Interviewer: A tyrosine on a strand of SpoVG, a putative bacterial septation protein, marks the site where an 85-residue minibinder sits.

The target is: MEITKVIVRLVDMNKVRAVASVTFDEELVVHNMRIVEGDRGLFVAMPSRKLPNGEYRDVAHPINTEARERIQNAVLNEYEFVKAAARTKDGVGDKRVEEKKGGEDKIDFLDKEEGETAK

The starting binder is: NLKVEIYRAIVEKRIKILRSRIEELRKYMNEMERMLLGPLLNDPERFKSYLKSDPKNADKTFDFANQMYSFMSSLLKEIEKRAAQ

Co-folded model of the target and the binder:
Amino acid sequence: MEITKVIVRLVDMNKVRAVASVTFDEELVVHNMRIVEGDRGLFVAMPSRKLPNGEYRDVAHPINTEARERIQNAVLNEYEFVKAAARTKDGVGDKRVEEKKGGEDKIDFLDKEEGETAK
Amino acid sequence: NLKVEIYRAIVEKRIKILRSRIEELRKYMNEMERMLLGPLLNDPERFKSYLKSDPKNADKTFDFANQMYSFMSSLLKEIEKRAAQ
């Protein structure tokens, strides 16, 4: 089972930095993974839904450590890429973060929207 | 494997601590916090299982458990601080 697409949408909520979807083998998509940041860095929380009794339960999860590692690495790599592109959201100018020595600034990620909002 | 047994014991103790704190602070949580904290308790139980069934990856599994424990503890601390205001 391979990860064939990752879409990340940045959000601005307490400790949640982004929401992601992951497509496996070009056949199955899992939505609403959350990239969360604590004092020790980022990790990926699996999607959950609210049960009738008011509790939340995850709807998808990796079933071994290697699968979790693959999902987390893929999602966090895409998050960093989207975050870097967002810094150049003014079209072009922001990608010139400091280590840019030449203006390499043409990151356009405008088609990676999920349309979901956390409430 | 002694390392696996130690890791599982640490994770087990942390699950009990987190469950107790989540129950205590539940009424102060907003919806996003409930959505994150409730299901995250399921992952430590899975990590206990993975530590047993896949001991060659025990260090990685424990590292994920540590990341999760740290995040949940930090979030619960913020909820507690907010509740005291």

How do they meet?

Designer: Binder helix 2 runs across that tyrosine, target Y56, while helix 3 lies against target F43 and the target helix carrying T65 and E69. Every structure and every effect on binding here comes from computation, with no experiment behind it. Each design is compared with the parent, the best binder so far.

Interviewer: The first design changes the binder's N to L at position 42, D to E at 43 and F to Y at 71. What happens?

Designer: N42 grazes target D58, D43 forms a salt bridge with target R68, and F71 rests against target K15, V36, E37 and F43. Computed binding goes down sharply, and no reliable pose emerges. The added hydroxyl may suit that partly nonpolar patch poorly, but any of the mutations could be responsible.

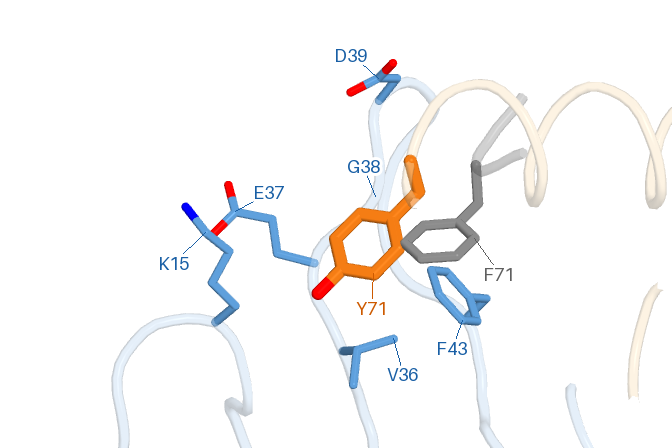
F to Y at position 71 near target K15, V36 and F43, with the old side chain gray, the new one orange and target residues blue. Dashes in these pictures mark polar contacts in a single prediction; some don't hold up in repeat predictions, and the text doesn't count them.

Interviewer: What about L to F at position 36, F to I at 64 and L to Q at 75?

Designer: L36 touches target V16, F64 lies along target T65, R68, E69 and Q72, and L75 skims target N14 and K15. Computed binding falls far, leaving the binder's placement uncertain. Isoleucine may cover the target helix less well than a flat ring, though its effect isn't isolated.

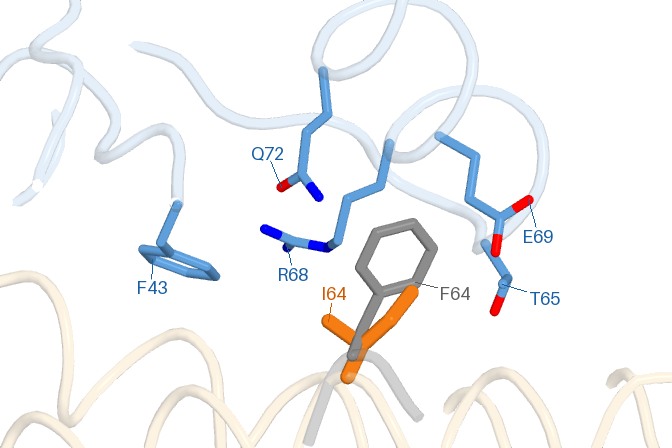
F to I at position 64, beside target T65, R68, E69 and Q72.

Interviewer: And P to E at position 39 with R to Y at 46?

Designer: P39 sits against target S48 and Y56, while R46 pairs with target D58 and hydrogen-bonds to target H61. Computed binding goes down. E39 gains a salt bridge to target R34, but Y46 offers D58 a hydrogen bond without a charge, and neighboring binder residues lose contacts with Y56. Those losses may outweigh the gain.

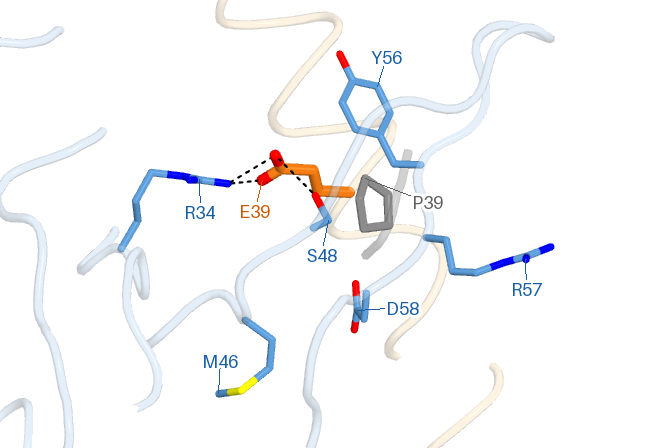
P to E at position 39, among target R34, S48 and Y56.

Interviewer: How do K to H at position 60 and S to K at 74 fare?

Designer: K60 makes a salt bridge with target E69, and S74 a hydrogen bond with target K15. The pair lowers computed binding. H60 hydrogen-bonds to E69 instead, and K74 leans on target D39. Giving up the original polar contacts is a plausible cost.

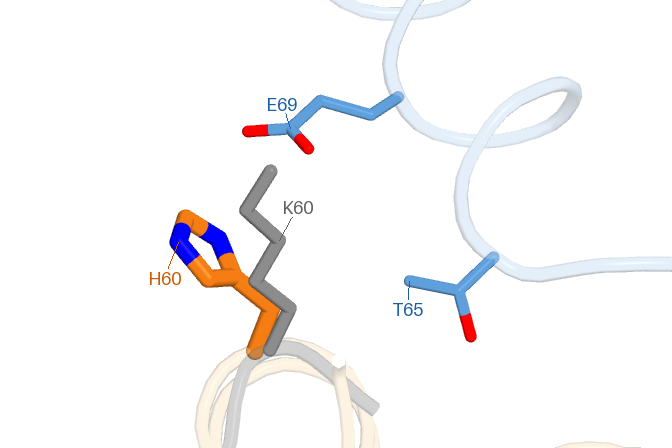
K to H at position 60, with target T65 and E69.

Interviewer: What follows from G to Y at position 38 and L to A at 40?

Designer: Binder G38 hardly reaches target Y56, and L40 only brushes target F43 and A45. Computed binding goes up, and this becomes the parent. Y38 lies against target E55 and Y56, while A40 makes no lasting contact. The ring probably helps by covering surface that glycine leaves open, although neither mutation is tested alone.

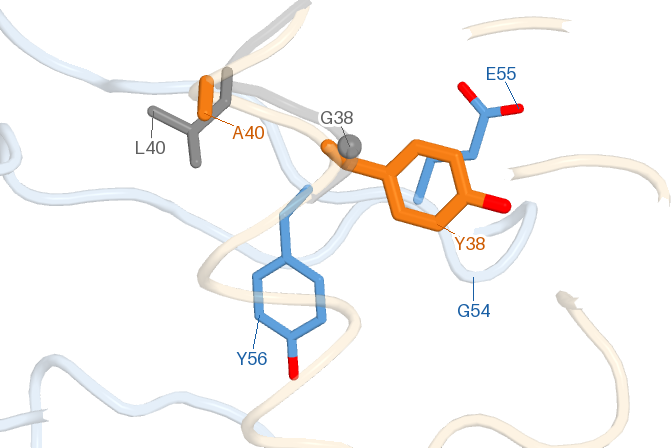
G to Y at position 38 and L to A at 40, superimposed near target E55 and Y56.

Interviewer: Next, M to W at position 35 and Q to L at 67?

Designer: M35 nestles against target R34 and Y56. Q67 touches target F43 and hydrogen-bonds to the backbone of target L42. Computed binding drops steeply. W35 additionally reaches target V16 and L110, and L67 meets target R40, G41 and F43 but cannot make that hydrogen bond. The lost bond or tryptophan's bulk may be to blame.

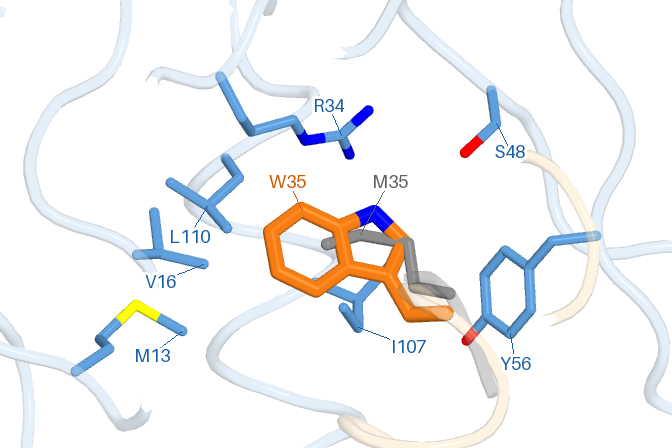
M to W at position 35, among target V16, R34, Y56 and L110.

Interviewer: What of Y to I at position 50 and N to Y at 57?

Designer: Y50 hydrogen-bonds to the backbone of target P62 and covers target I63 and N64. N57, in a binder loop, touches target T65. Computed binding goes far down, with no dependable pose. A branched isoleucine or a larger loop residue might fit poorly here.

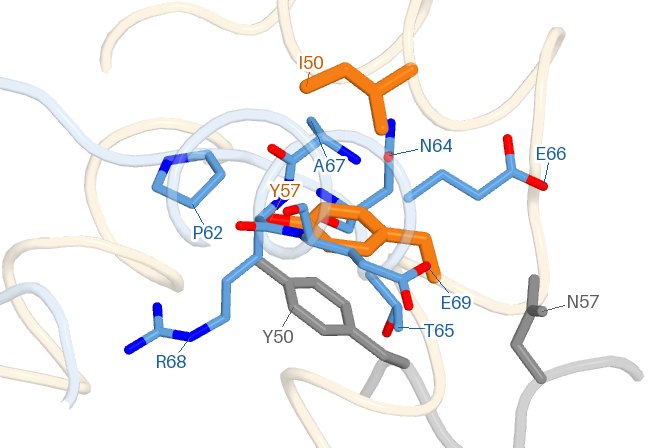
Y to I at position 50 and N to Y at 57, superimposed near target P62, N64 and T65.

Interviewer: And Y to H at position 38 with Y to Q at 50?

Designer: Y38 covers target E55 and Y56, and Y50 the target loop from P62 to N64. There is a large fall in computed binding, and the complex can't be modelled with confidence. Both replacements are smaller and more polar, so lost packing is a reasonable guess.

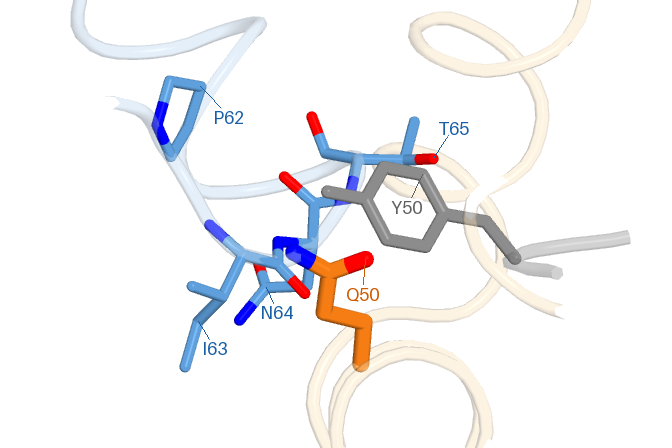
Y to Q at position 50, superimposed beside target P62, I63 and N64.

Interviewer: How about M to S at position 68 and S to F at 70?

Designer: M68 contacts target F43, and S70 target R40. Computed binding declines. Both new residues keep those partners, but binder Q67 trades its bond to the target L42 backbone for one to target Q72. That shift may matter, as may serine's smaller surface against F43.

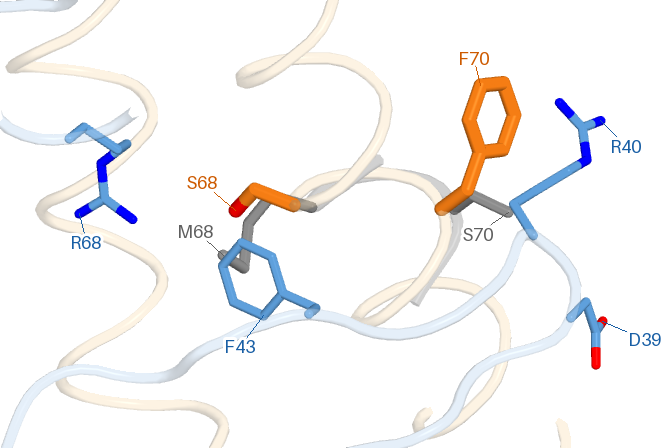
M to S at position 68 and S to F at 70, with target R40 and F43.

Interviewer: What comes of M to F at position 35, P to V at 39 and F to E at 47?

Designer: M35 and P39 both touch target Y56, along with target R34 and S48 respectively, and F47 rests on target R68. Computed binding goes down heavily. With no trustworthy pose, contacts can't explain why, though a glutamate evidently need not help just because an arginine is nearby.

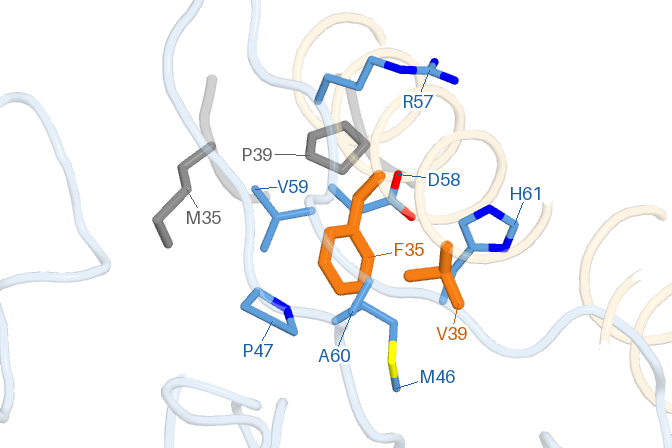
M to F at position 35 and P to V at 39, superimposed, with target M46, R57 and D58.

Interviewer: Now M to E at position 32, Y to M at 50 and S to E at 74?

Designer: In the parent, M32 touches target M13, Y50 the target's P62 to N64 loop, and S74 target D39. Computed binding rises, and all three mutations carry forward. E32 hydrogen-bonds to the backbone of target N14, K15 and V16, M50 settles against target N64 and T65, and E74 sits by the like-charged D39. A carboxylate suits a loop's exposed backbone NH groups, which may offset that repulsion and the loss of binder D43's salt bridge.

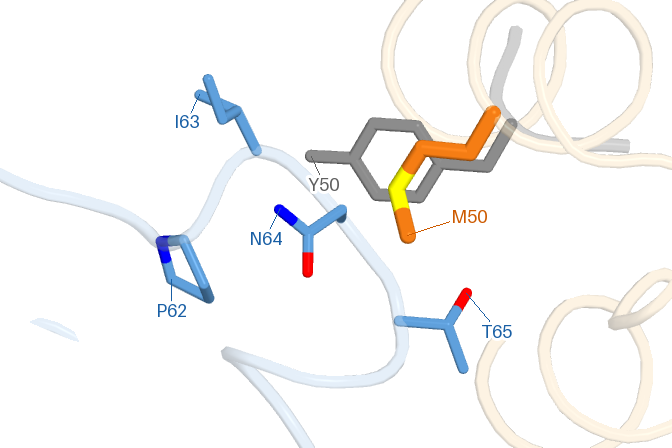
Y to M at position 50, beside target P62, I63, N64 and T65.

Interviewer: What about P to L at position 44 and Y to H at 69?

Designer: Neither binder residue touches the target consistently. Computed binding goes up, making this the new parent. The replacements also lack steady contacts, but binder D43 regains its salt bridge with target R68. Removing the neighboring proline may ease helix 2 into place, though direct contacts don't explain the gain.

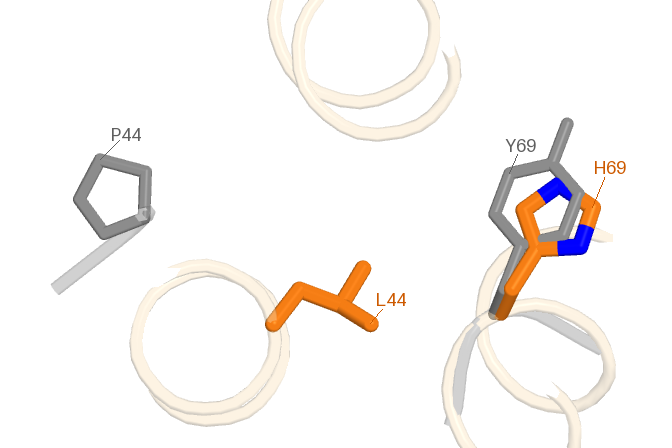
P to L at position 44 and Y to H at 69, superimposed, with no target residue close enough to draw.

Interviewer: And E to P at position 32 with R to Q at 46?

Designer: E32 holds the target backbone from N14 to V16, while R46 pairs with target D58 and touches target H61. Down goes computed binding. P32 has no stable target contact, and Q46 keeps H61 but replaces the salt bridge with a hydrogen bond. Either loss could account for it.

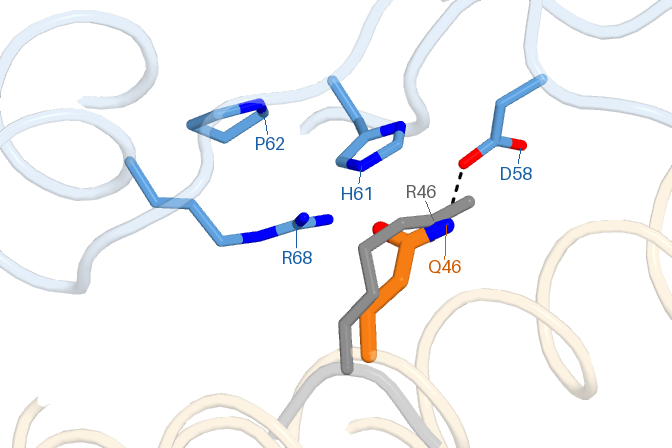
R to Q at position 46, near target D58 and H61.

Interviewer: How do E to K at position 23, E to M at 32 and R to Y at 46 fare?

Designer: E23 has no regular target partner, E32 bonds to the target's N14 loop, and R46 pairs with target D58. Computed binding sinks a long way. K23 remains unengaged, M32 touches only target M13, and Y46 lies against target D58 and H61. The missing backbone bonds and salt bridge are the likely causes.

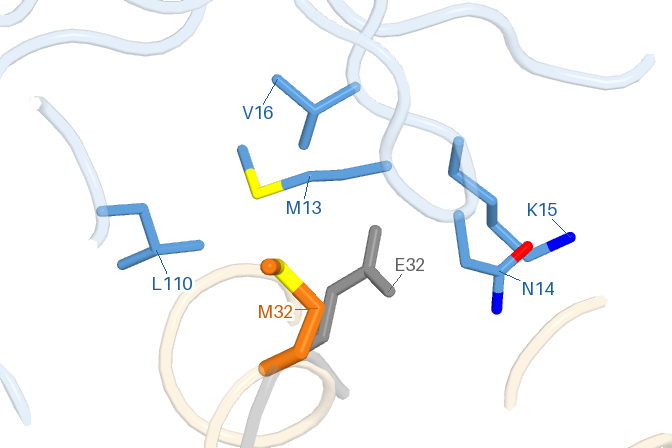
E to M at position 32, with target M13, N14, K15 and V16.

Interviewer: What happens with E to Q at position 32, R to F at 34 and F to H at 64?

Designer: E32 grips that same loop, binder R34 grazes target Y56, and F64 covers target T65, R68 and E69. Computed binding goes down sharply. Q32 scarcely reaches target M13, F34 still only grazes Y56, and H64 exchanges packing for a hydrogen bond to E69. Glutamine resembles glutamate in shape, so charge may matter at 32, although the loss at 64 could contribute too.

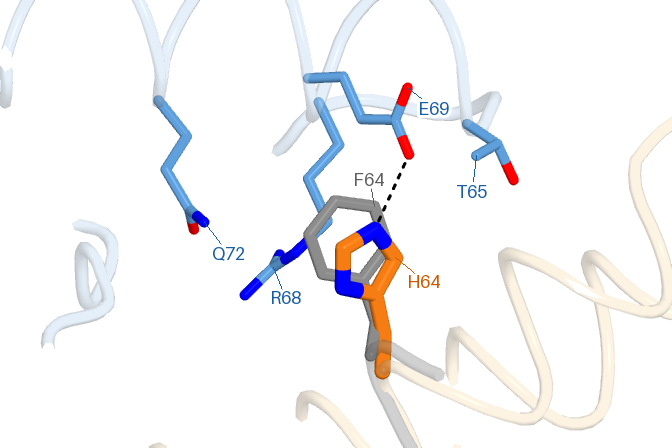
F to H at position 64, beside target T65, R68 and E69.

Interviewer: And R to P at position 26 with F to P at 47?

Designer: R26 brushes target N53 and G54, and F47 leans on target R68. The drop in computed binding is large. Neither proline keeps a steady contact, and binder M35 loses target Y56 while binder D43 loses its salt bridge. Proline lacks the backbone NH that helices use, so both helices may be distorted.

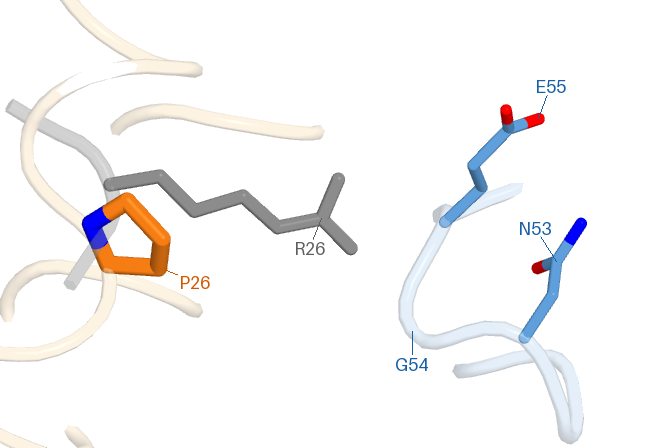
R to P at position 26, near target N53, G54 and E55.

Interviewer: Which design comes out best overall?

Designer: The one combining G to Y at position 38, L to A at 40, M to E at 32, Y to M at 50, S to E at 74, P to L at 44 and Y to H at 69. Its computed binding is far above the starting binder's, and its interface is confidently predicted.

Its sequence is: NLKVEIYRAIVEKRIKILRSRIEELRKYMNEEERMLLYPALNDLERFKSMLKSDPKNADKTFDFANQMHSFMSELLKEIEKRAAQ

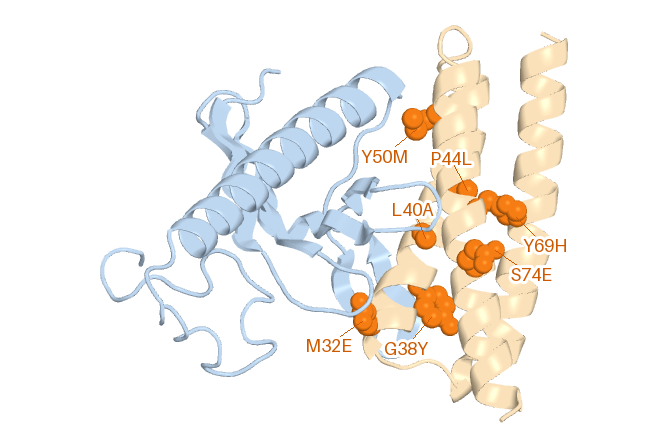
The whole final complex, with the target pale blue, the binder pale orange and side chains that differ from the start as orange spheres.

Interviewer: So what does this target want from a binder?

Designer: The mutations come in groups, so individual preferences are inferences. On helix 2, the predictions favor glutamate at 32 for the target's N14 to V16 backbone, and M35, Y38 and P39 packed around target Y56. They favor complementary charges, with binder E31, D43 and R46 facing target K50, R68 and D58 respectively, plus phenylalanine at 47 and methionine or tyrosine at 50.

On helix 3, they favor lysine at 60 for target E69, phenylalanine at 64 against the target helix, glutamine at 67 for the target L42 backbone, and nonpolar M68 and F71 over target F43.

They disfavor designs that put new prolines in helices, neutralize the charges at 32, 46 or 60, place a bulky ring at 35, or make the phenylalanine positions more polar.